The surface this nanobody covers is made of helices and loops, with an edge of strand, and it mixes acidic side chains with aromatic and other nonpolar ones. It belongs to the target, an effector-binding domain protein from a Bacteroidales transcriptional regulator.

Target sequence: MAKVTDIMLLQQPEQMAIIVERCADMNSLGQHIGEGFMRIGTYLKEMNELPSDIPFVEYPAYEEMTTDKIQMVIGFYTANPLPDKGDMRSIIIPSRKVVVCLHKGSYDELANLYNEMAAWIKIKGYEPTGTSVEHYYTGPEVPEKEHVTRVVMPLK

Starting nanobody: QVQLQESGGGLVQPGGSLRLSCAASGRTLSTFDVSWFRQAPGKEREFVAVARAIGGKTFYADSVQGRFTVSRDDAKNTVYLQMNSLKPEDTAVYYCAIWRGPPAAGGETYWGQGTQVTVSA

Predicted structure:
């Protein structure tokens, strides 16, 4: 069983983040994410800042994406606002109600969790925004079956 | 470790139909987006259709919308592309590809070897 937690309803507090936006396709998605994390990580070091949570990728309309048009917001949470730099922007994510679940397993299996969370939201009578946010506890050095991913789906 | 085998290509007259199959071994397809691409001589490979694992939706290139239908049979670990009302401009090598699909960081794309579709009088 790939779920580590139940599917949970939480009130996520206001958070600050440093982000970069990208549009990718199937062949370039991983490169954009890796480069985005590296660029932001370098910027945080330059600013003598540490991220306040693990790195994330937000997908604003995850059900509507195709293999050649994948919009992403690549980011790290921060404790303080930072100056914008080029295409990296400091933003405030407002407090919001979210549905959360932790997944242990290969990224290949995340589709099962996504479909289960979407069904849960519908059965409980909530309305999703269409956004998903993946938070990566583990990097590529970890065996596939040992990846830990937090999936967050904001509600209206 | 994943192998994809396309079949069902061939020569067909304009207005005819073909059904392409993409059978997978080594991994189950149920959690992957499965896409069809095509490449005509002298052109770049172009997107044709996708069957999403998340949400179960299908999407099509404008040029094939209404004529082509992608479907999956997860029990047989196979994806199909039903091609109707074929035109000479549909002539191409057709490839299936799988990947974990958005969202999600990382993961490999696996490609089949392709199957030729030729539409001519």
């Amino acid at each position: 069983m790939a779920k580590v937690t139940d599917i949970m309803l939480l009130q996520q507090p206001e958070q600050m983040a440093i982000i970069v936006e990208r549009c990718a396709d199937m062949n370039s998605l991983g490169q954009h994410i890796g480069e985005g994390f590296m660029r932001i990580g370098t910027y945080l070091k330059e600013m003598n800042e540490l991220p306040s949570d693990i790195p994330f990728v937000e997908y604003p309309a995850y059900e509507e994406m195709t293999t050649d048009k994948i919009q992403m917001v690549i980011g790290f949470y921060t404790a303080n606002p930072l100056p914008d730099k080029g295409d990296m922007r400091s933003i405030i994510i407002p407090s919001r109600k979210v549905v959360v679940c932790l997944h242990k397993g290969s990224y290949d299996e995340l589709a099962n969790l996504y479909n289960e969370m979407a069904a849960w939201i519908k059965i409980k009578g909530y309305e999703p925004t269409g956004t998903s946010v993946e938070h990566y506890y583990t990097g590529p050095e970890v065996p596939e079956k040992e990846h830990v991913t937090r999936v967050v789906m904001p509600l209206k | 470790q994943v192998q994809l085998q396309e079949s069902g290509g061939g020569l067909v007259q304009p207005g005819g139909s073909l059904r392409l199959s993409c059978a997978a071994s080594g991994r189950t397809l149920s959690t992957f987006d499965v896409s069809w691409f095509r490449q005509a001589p002298g052109k770049e490979r172009e997107f044709v259709a996708v069957a999403r694992a998340i949400g179960g939706k299908t999407f099509y290139a404008d040029s094939v919308q209404g004529r082509f239908t992608v479907s999956r049979d997860d029990a047989k670990n196979t994806v199909y592309l039903q091609m109707n009302s074929l035109k000479p401009e549909d002539t191409a090598v057709y490839y299936c590809a799988i990947w974990r699909g958005p969202p999600a960081a990382g993961g490999e794309t696996y490609w089949g070897q392709g199957t030729q579709v030729t539409v001519s009088a």

All structures and all verdicts on binding here come from computational prediction, with nothing measured. Residues are numbered sequentially along each chain, not by an antibody scheme. Each trial makes one replacement in the incumbent, the best design so far, and is compared with it.

What does I54K do in CDR2, where the binder's isoleucine rests against target Y62, A111 and Y114? It is expected to reduce affinity sharply. No reliable binding pose emerges, probably because a charged amine is poorly accommodated among these largely nonpolar side chains.

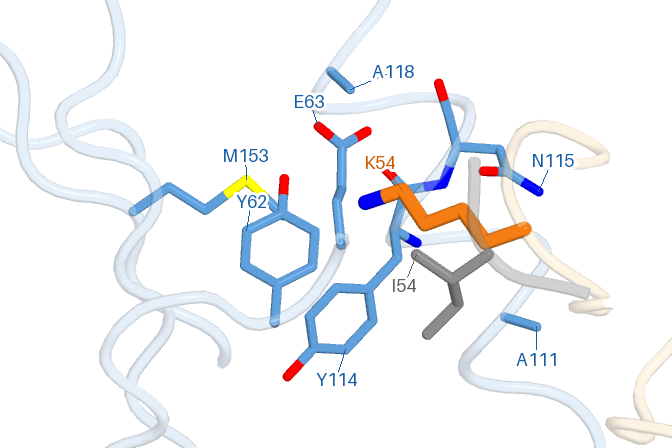
I54K laid onto the earlier pose near target Y62, A111 and Y114, with the old side chain gray, the new one orange and target residues blue. Only one of the repeated predictions is pictured each time, with dashes for its possible hydrogen bonds; the description keeps to bonds found in a majority of the models.

Binder A104, in CDR3, only grazes target L29, I33, Y59, E134 and Y136. How does A104F fare? The variant is expected to be a weaker binder. Its placement is uncertain, and the space that holds a methyl group may be too tight for a ring.

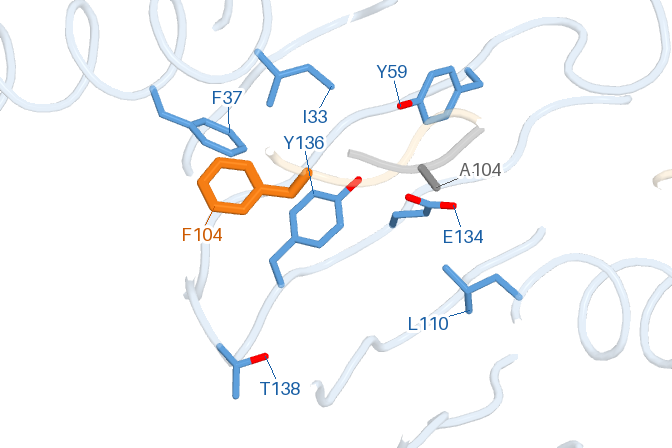
A104F overlaid on the earlier pose, among target I33, F37, Y59 and Y136.

In CDR1, binder T31 hydrogen-bonds to the backbone of target D108 and leans on E109. What follows from T31S? The modelled interface deteriorates, and the pose becomes doubtful. Serine retains the hydroxyl, so the missing methyl may have supplied packing or held that hydroxyl in position.

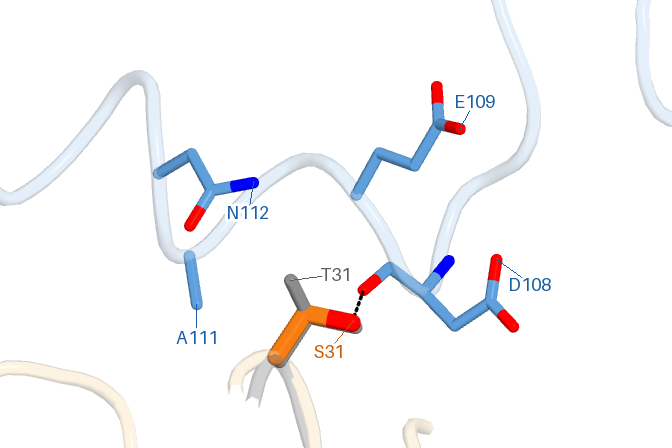
T31S beside target D108 and E109.

What happens with W99L, at a CDR3 tryptophan that packs against target M26, L29, T67 and I70? The modelled interface improves greatly, and this variant becomes the incumbent.

Leucine itself only brushes M26 and L29, but other contacts shift. Binder R100 gains a salt bridge to target D108, the backbone of binder G101 hydrogen-bonds to the same aspartate, and binder F47 meets target T66. Binder V50, R100 and P102 give up packing on target T67, Y107 and M65, respectively. The bulky indole may have kept the surrounding residues from settling into better positions.

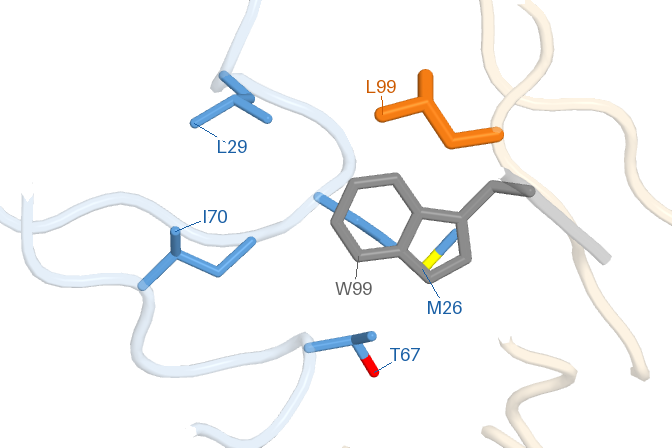
W99L with target M26, L29, T67 and I70.

With that leucine in light contact with target M26 and L29, what is the effect of L99E? Predicted affinity falls steeply. The complex has no dependable pose, and a likely cause is the cost of placing a carboxylate against nonpolar side chains, on a surface that is already acidic.

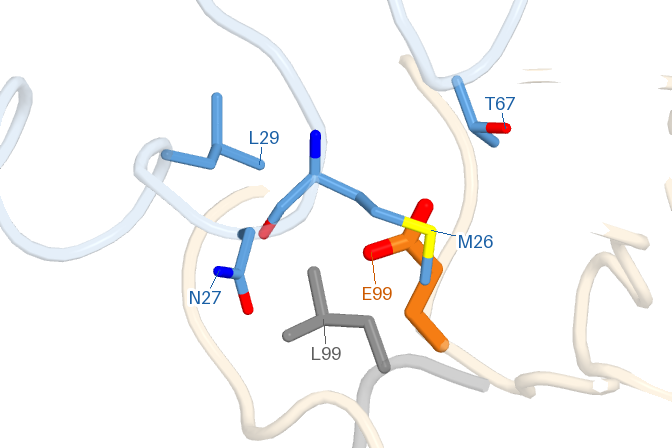
L99E superimposed on the earlier pose, near target M26 and L29.

Binder G55, in CDR2, hydrogen-bonds through its backbone to target N115. What comes of G55L? It is expected to enhance affinity and is carried forward. The backbone bond survives, the leucine packs against target E63, and binder R52 adds packing on target M65. The new side chain seems to cover surface that glycine left unused.

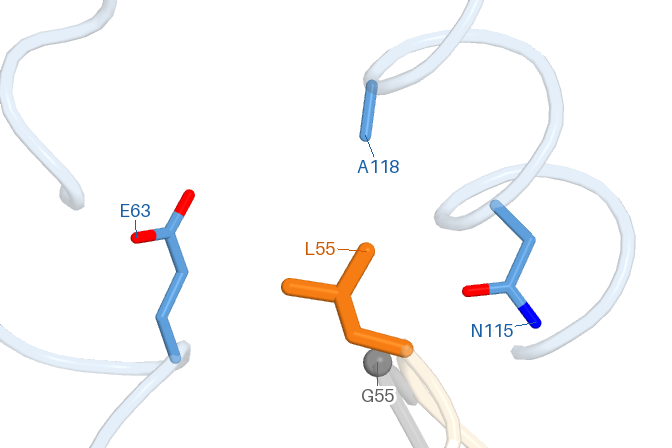
G55L alongside target E63, N115 and A118.

How does K57R affect the design, given that this CDR2 lysine forms a salt bridge with target E64? A weaker binder is expected. Arginine keeps the bridge and adds a hydrogen bond to the backbone of target E63, so the contacts do not explain the decline.

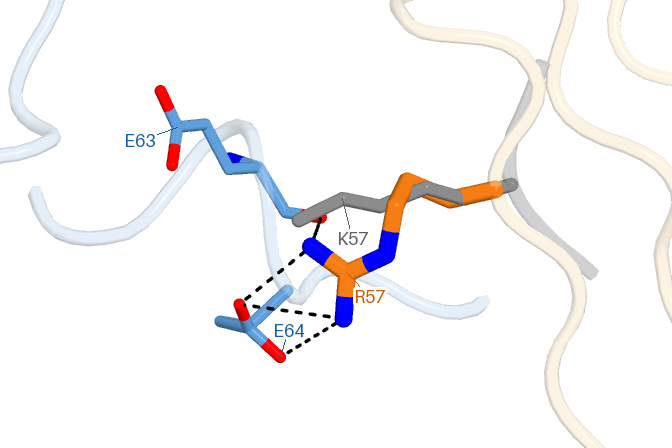
K57R next to target E63 and E64.

In the incumbent, P103 of CDR3 lies against target I33 and Y136. What does P103F bring? The modelled interface deteriorates. Phenylalanine packs on target L29 and Y59 instead, while binder R100 and P102 add contacts with target D108 and L110. These perhaps fail to repay the loss of proline's original fit and its restraint on the loop.

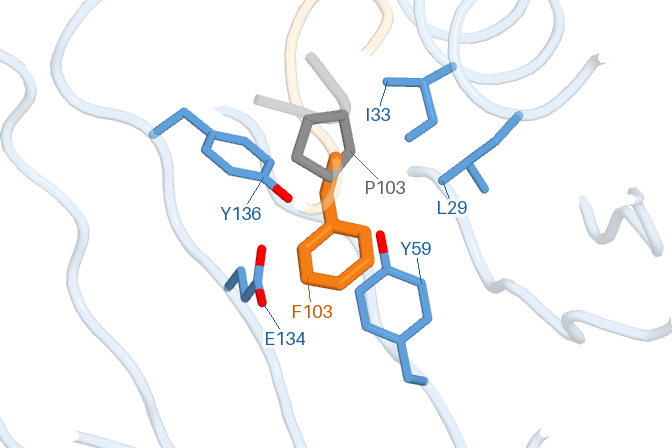
P103F among target L29, I33, Y59 and Y136.

What is the result of F32A, at a CDR1 ring that packs against target D108? It is expected to reduce affinity substantially. Alanine makes no lasting contact with the target, and binder R27, although it now packs on D108, loses its salt bridge to target E144. The ring probably both covers the aspartate and supports the arrangement around it.

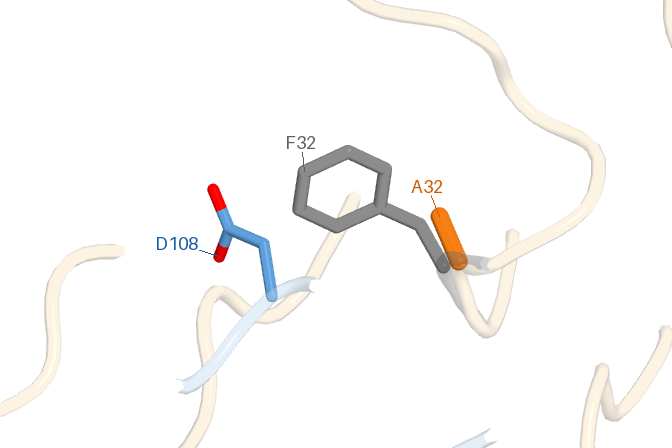
F32A facing target D108.

Binder R52, in CDR2, hydrogen-bonds to the backbone of target Y62 and M65 and also packs on M65. Where does R52M leave the design? It is expected to be a far weaker binder, with no well-defined pose. Methionine offers a long, flexible chain but cannot donate hydrogen bonds, which suggests that the guanidinium group anchors this target loop.

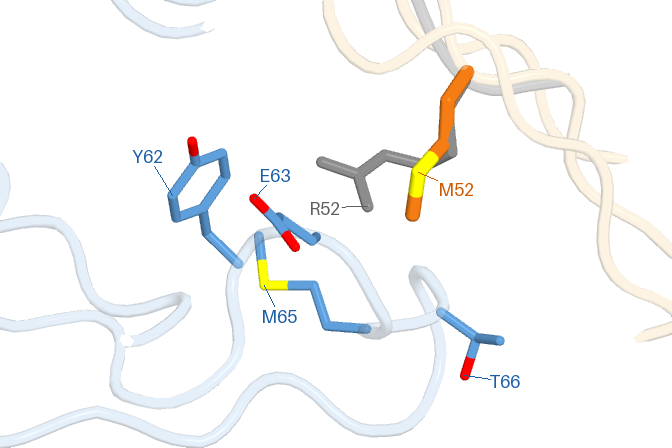
R52M placed on the earlier pose, by target Y62 and M65.

What about F59Y, which adds a hydroxyl to a CDR2 ring resting on target E64 and T66? The modelled interface deteriorates badly. The prediction settles on no trustworthy arrangement, so the cause is unclear, though the hydroxyl may lack room or a bonding partner.

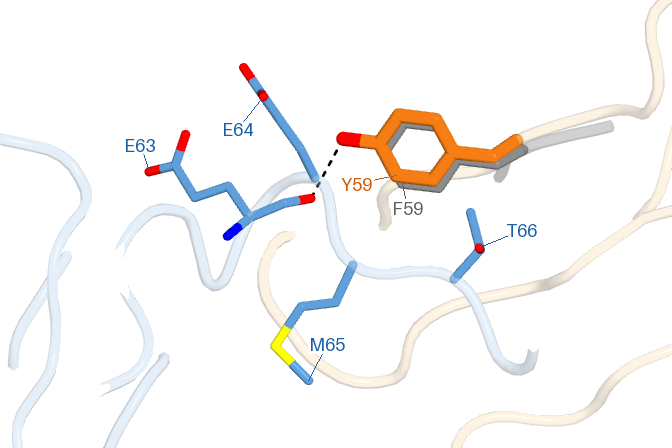
F59Y near target E64 and T66.

Binder P102, in CDR3, now sits against target Y107. How does P102I turn out? It is expected to reduce affinity. Isoleucine contacts target Y114 and E134, and binder A104 takes up packing on Y107. The loop appears to rearrange, and proline may have held it in a more suitable shape.

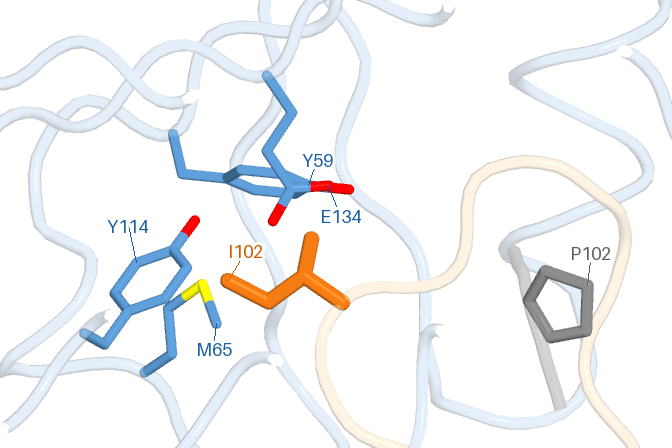
P102I near target Y114 and E134, with the old binder laid onto the new pose.

What does V50T change, at a CDR2 valine that packs on target T66? Predicted binding becomes much weaker. Threonine makes only a glancing contact with target T67, against which binder S35 now packs. Binder R52 loses its hydrogen bond to the target M65 backbone, and binder W111 its packing on target N27. Since valine and threonine have similar shapes, the added polarity is the likely trouble.

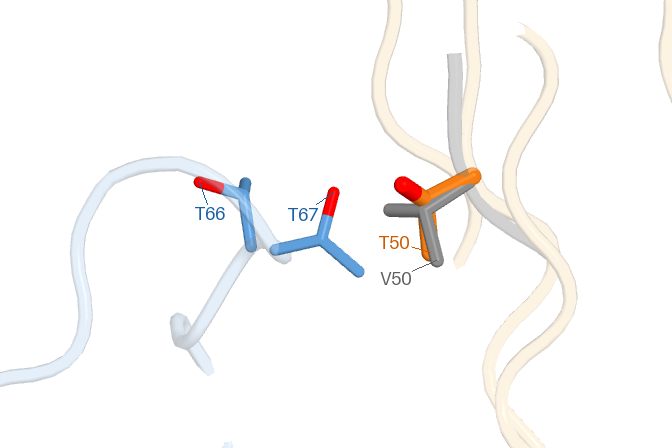
V50T with target T66 and T67.

The incumbent still pairs its K57 with target E64. What is the outcome of K57S? A large loss of affinity is expected, and the binder cannot be placed with confidence. Serine is short and uncharged, so it cannot reproduce the salt bridge.

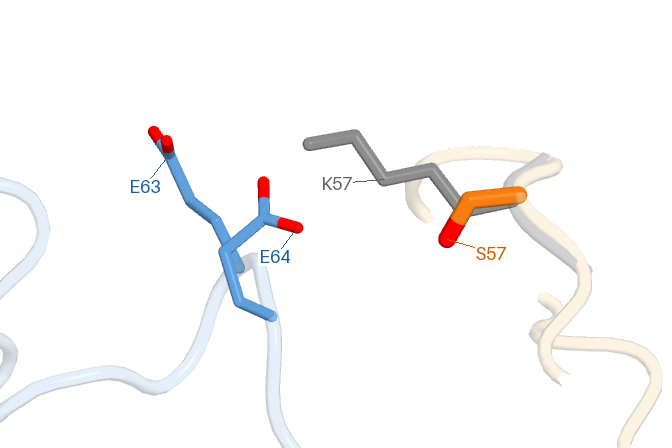
K57S set onto the earlier pose, opposite target E63 and E64.

And K57Y, at the same partner of target E64? The modelled interface deteriorates severely, again without a credible pose. Tyrosine has reach and a hydroxyl but no positive charge. Both neutral replacements cost more than arginine does, which suggests that charge matters most here, with lysine the better fit.

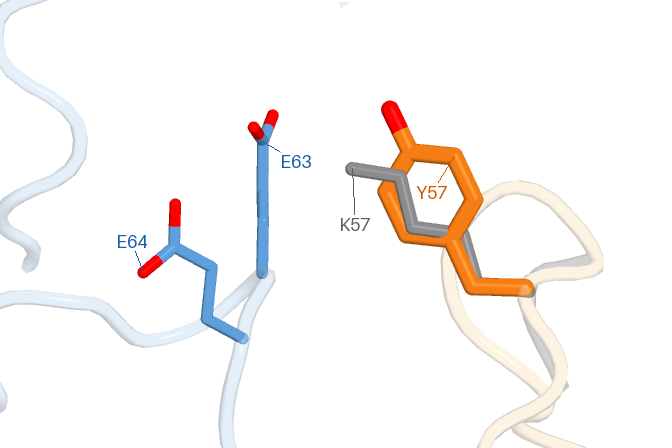
K57Y modelled on the earlier pose, opposite target E63 and E64.

How does F32K compare, putting an amine where the binder's ring lies on target D108? This variant is expected to be a much weaker binder. Lysine packs on D108 and forms a salt bridge with it, but binder R100 loses its own bridge to that residue, and binder A97 loses contact with target M26. The lysine may simply compete for an aspartate that already has partners.

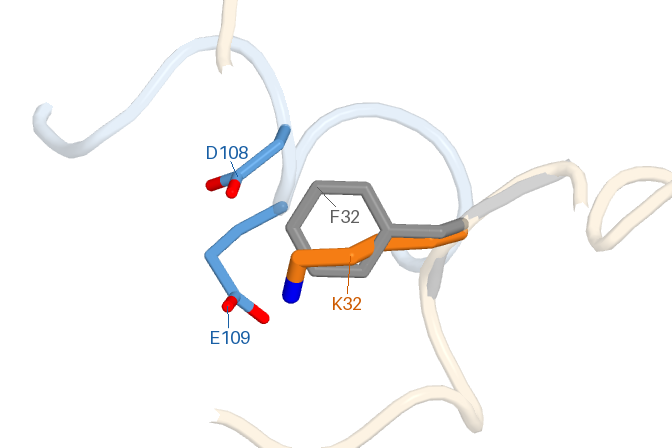
F32K beside target D108 and E109.

What does F32L make of that same contact between the binder's phenylalanine and target D108? Predicted affinity is essentially unchanged, and the incumbent stays. Leucine keeps the packing on D108, and binder A104 gains a contact with target F37. Taken with alanine and lysine, this suggests that the position needs nonpolar bulk, which need not be aromatic.

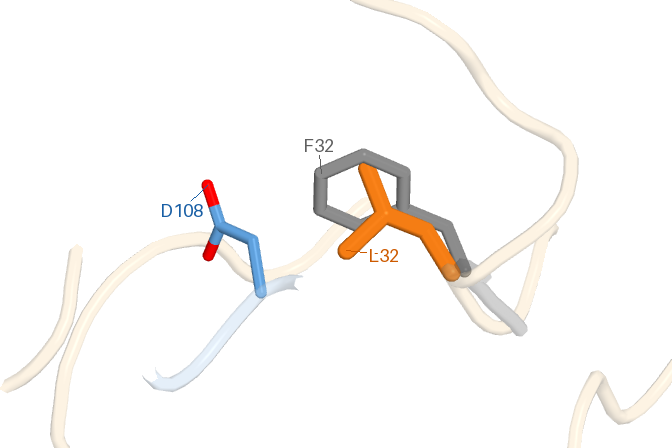
F32L at target D108.

Binder I54 still rests on target Y62, A111 and Y114. What happens with I54F? The modelled interface improves, and the replacement is kept. Phenylalanine packs on target Y62, E63, Y114 and A118. Binder L55 moves its packing from E63 to target N115 and A118, and binder R100 adds packing on target D108. A broad ring plausibly fills this tyrosine-lined site more fully, and the same nonpolar setting would account for the result with lysine.

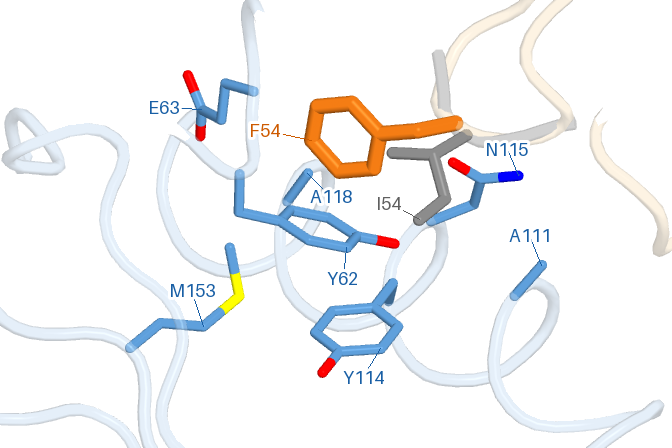
I54F among target Y62, E63, Y114 and A118.

The best design overall is I54F/G55L/W99L. It is expected to be a much stronger binder than the starting nanobody, and its interface is predicted with confidence.

Final nanobody: QVQLQESGGGLVQPGGSLRLSCAASGRTLSTFDVSWFRQAPGKEREFVAVARAFLGKTFYADSVQGRFTVSRDDAKNTVYLQMNSLKPEDTAVYYCAILRGPPAAGGETYWGQGTQVTVSA

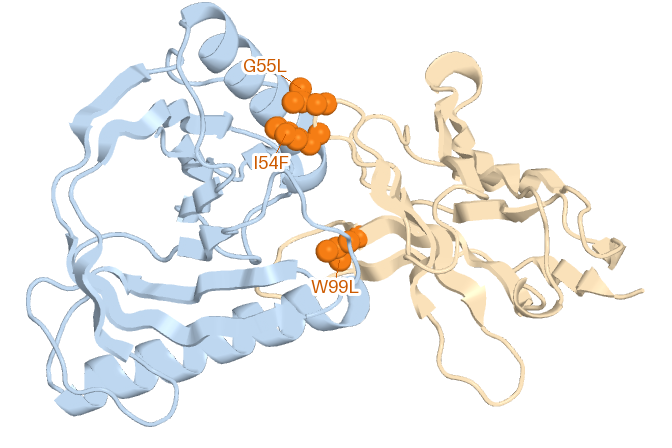
The whole final complex, with the target pale blue, the binder pale orange and the side chains changed by I54F/G55L/W99L as orange spheres.

For this target, the predictions favor nonpolar side chains sized to their sites. Binder position 54 suits an aromatic ring between target Y62 and Y114, with leucine at binder 55 covering target N115 and A118. Near target M26 and L29, binder 99 does better with leucine than with tryptophan. Binder 32 takes phenylalanine or leucine over target D108, while binder V50 and F59 are best left to pack on target T66.

The favored polar contacts are just as specific. Binder R52 bonds to the backbone of target Y62 and M65, binder K57 pairs with target E64, and binder T31 bonds to the backbone of target D108. Binder R27 and R100, never themselves replaced, form salt bridges to target D108 and E144. In CDR3, the prolines at 102 and 103 and the small alanine at 104 are preferred to the bulkier residues tried.

The predictions argue against charge at binder positions 32, 54 and 99, added hydroxyls at 50 and 59, trimming 31 to serine or 32 to alanine, and removing the positive side chains at 52 and 57. Even a new salt bridge or hydrogen bond can accompany a poorer modelled interface, so each replacement has to be weighed together with its effect on the neighbors.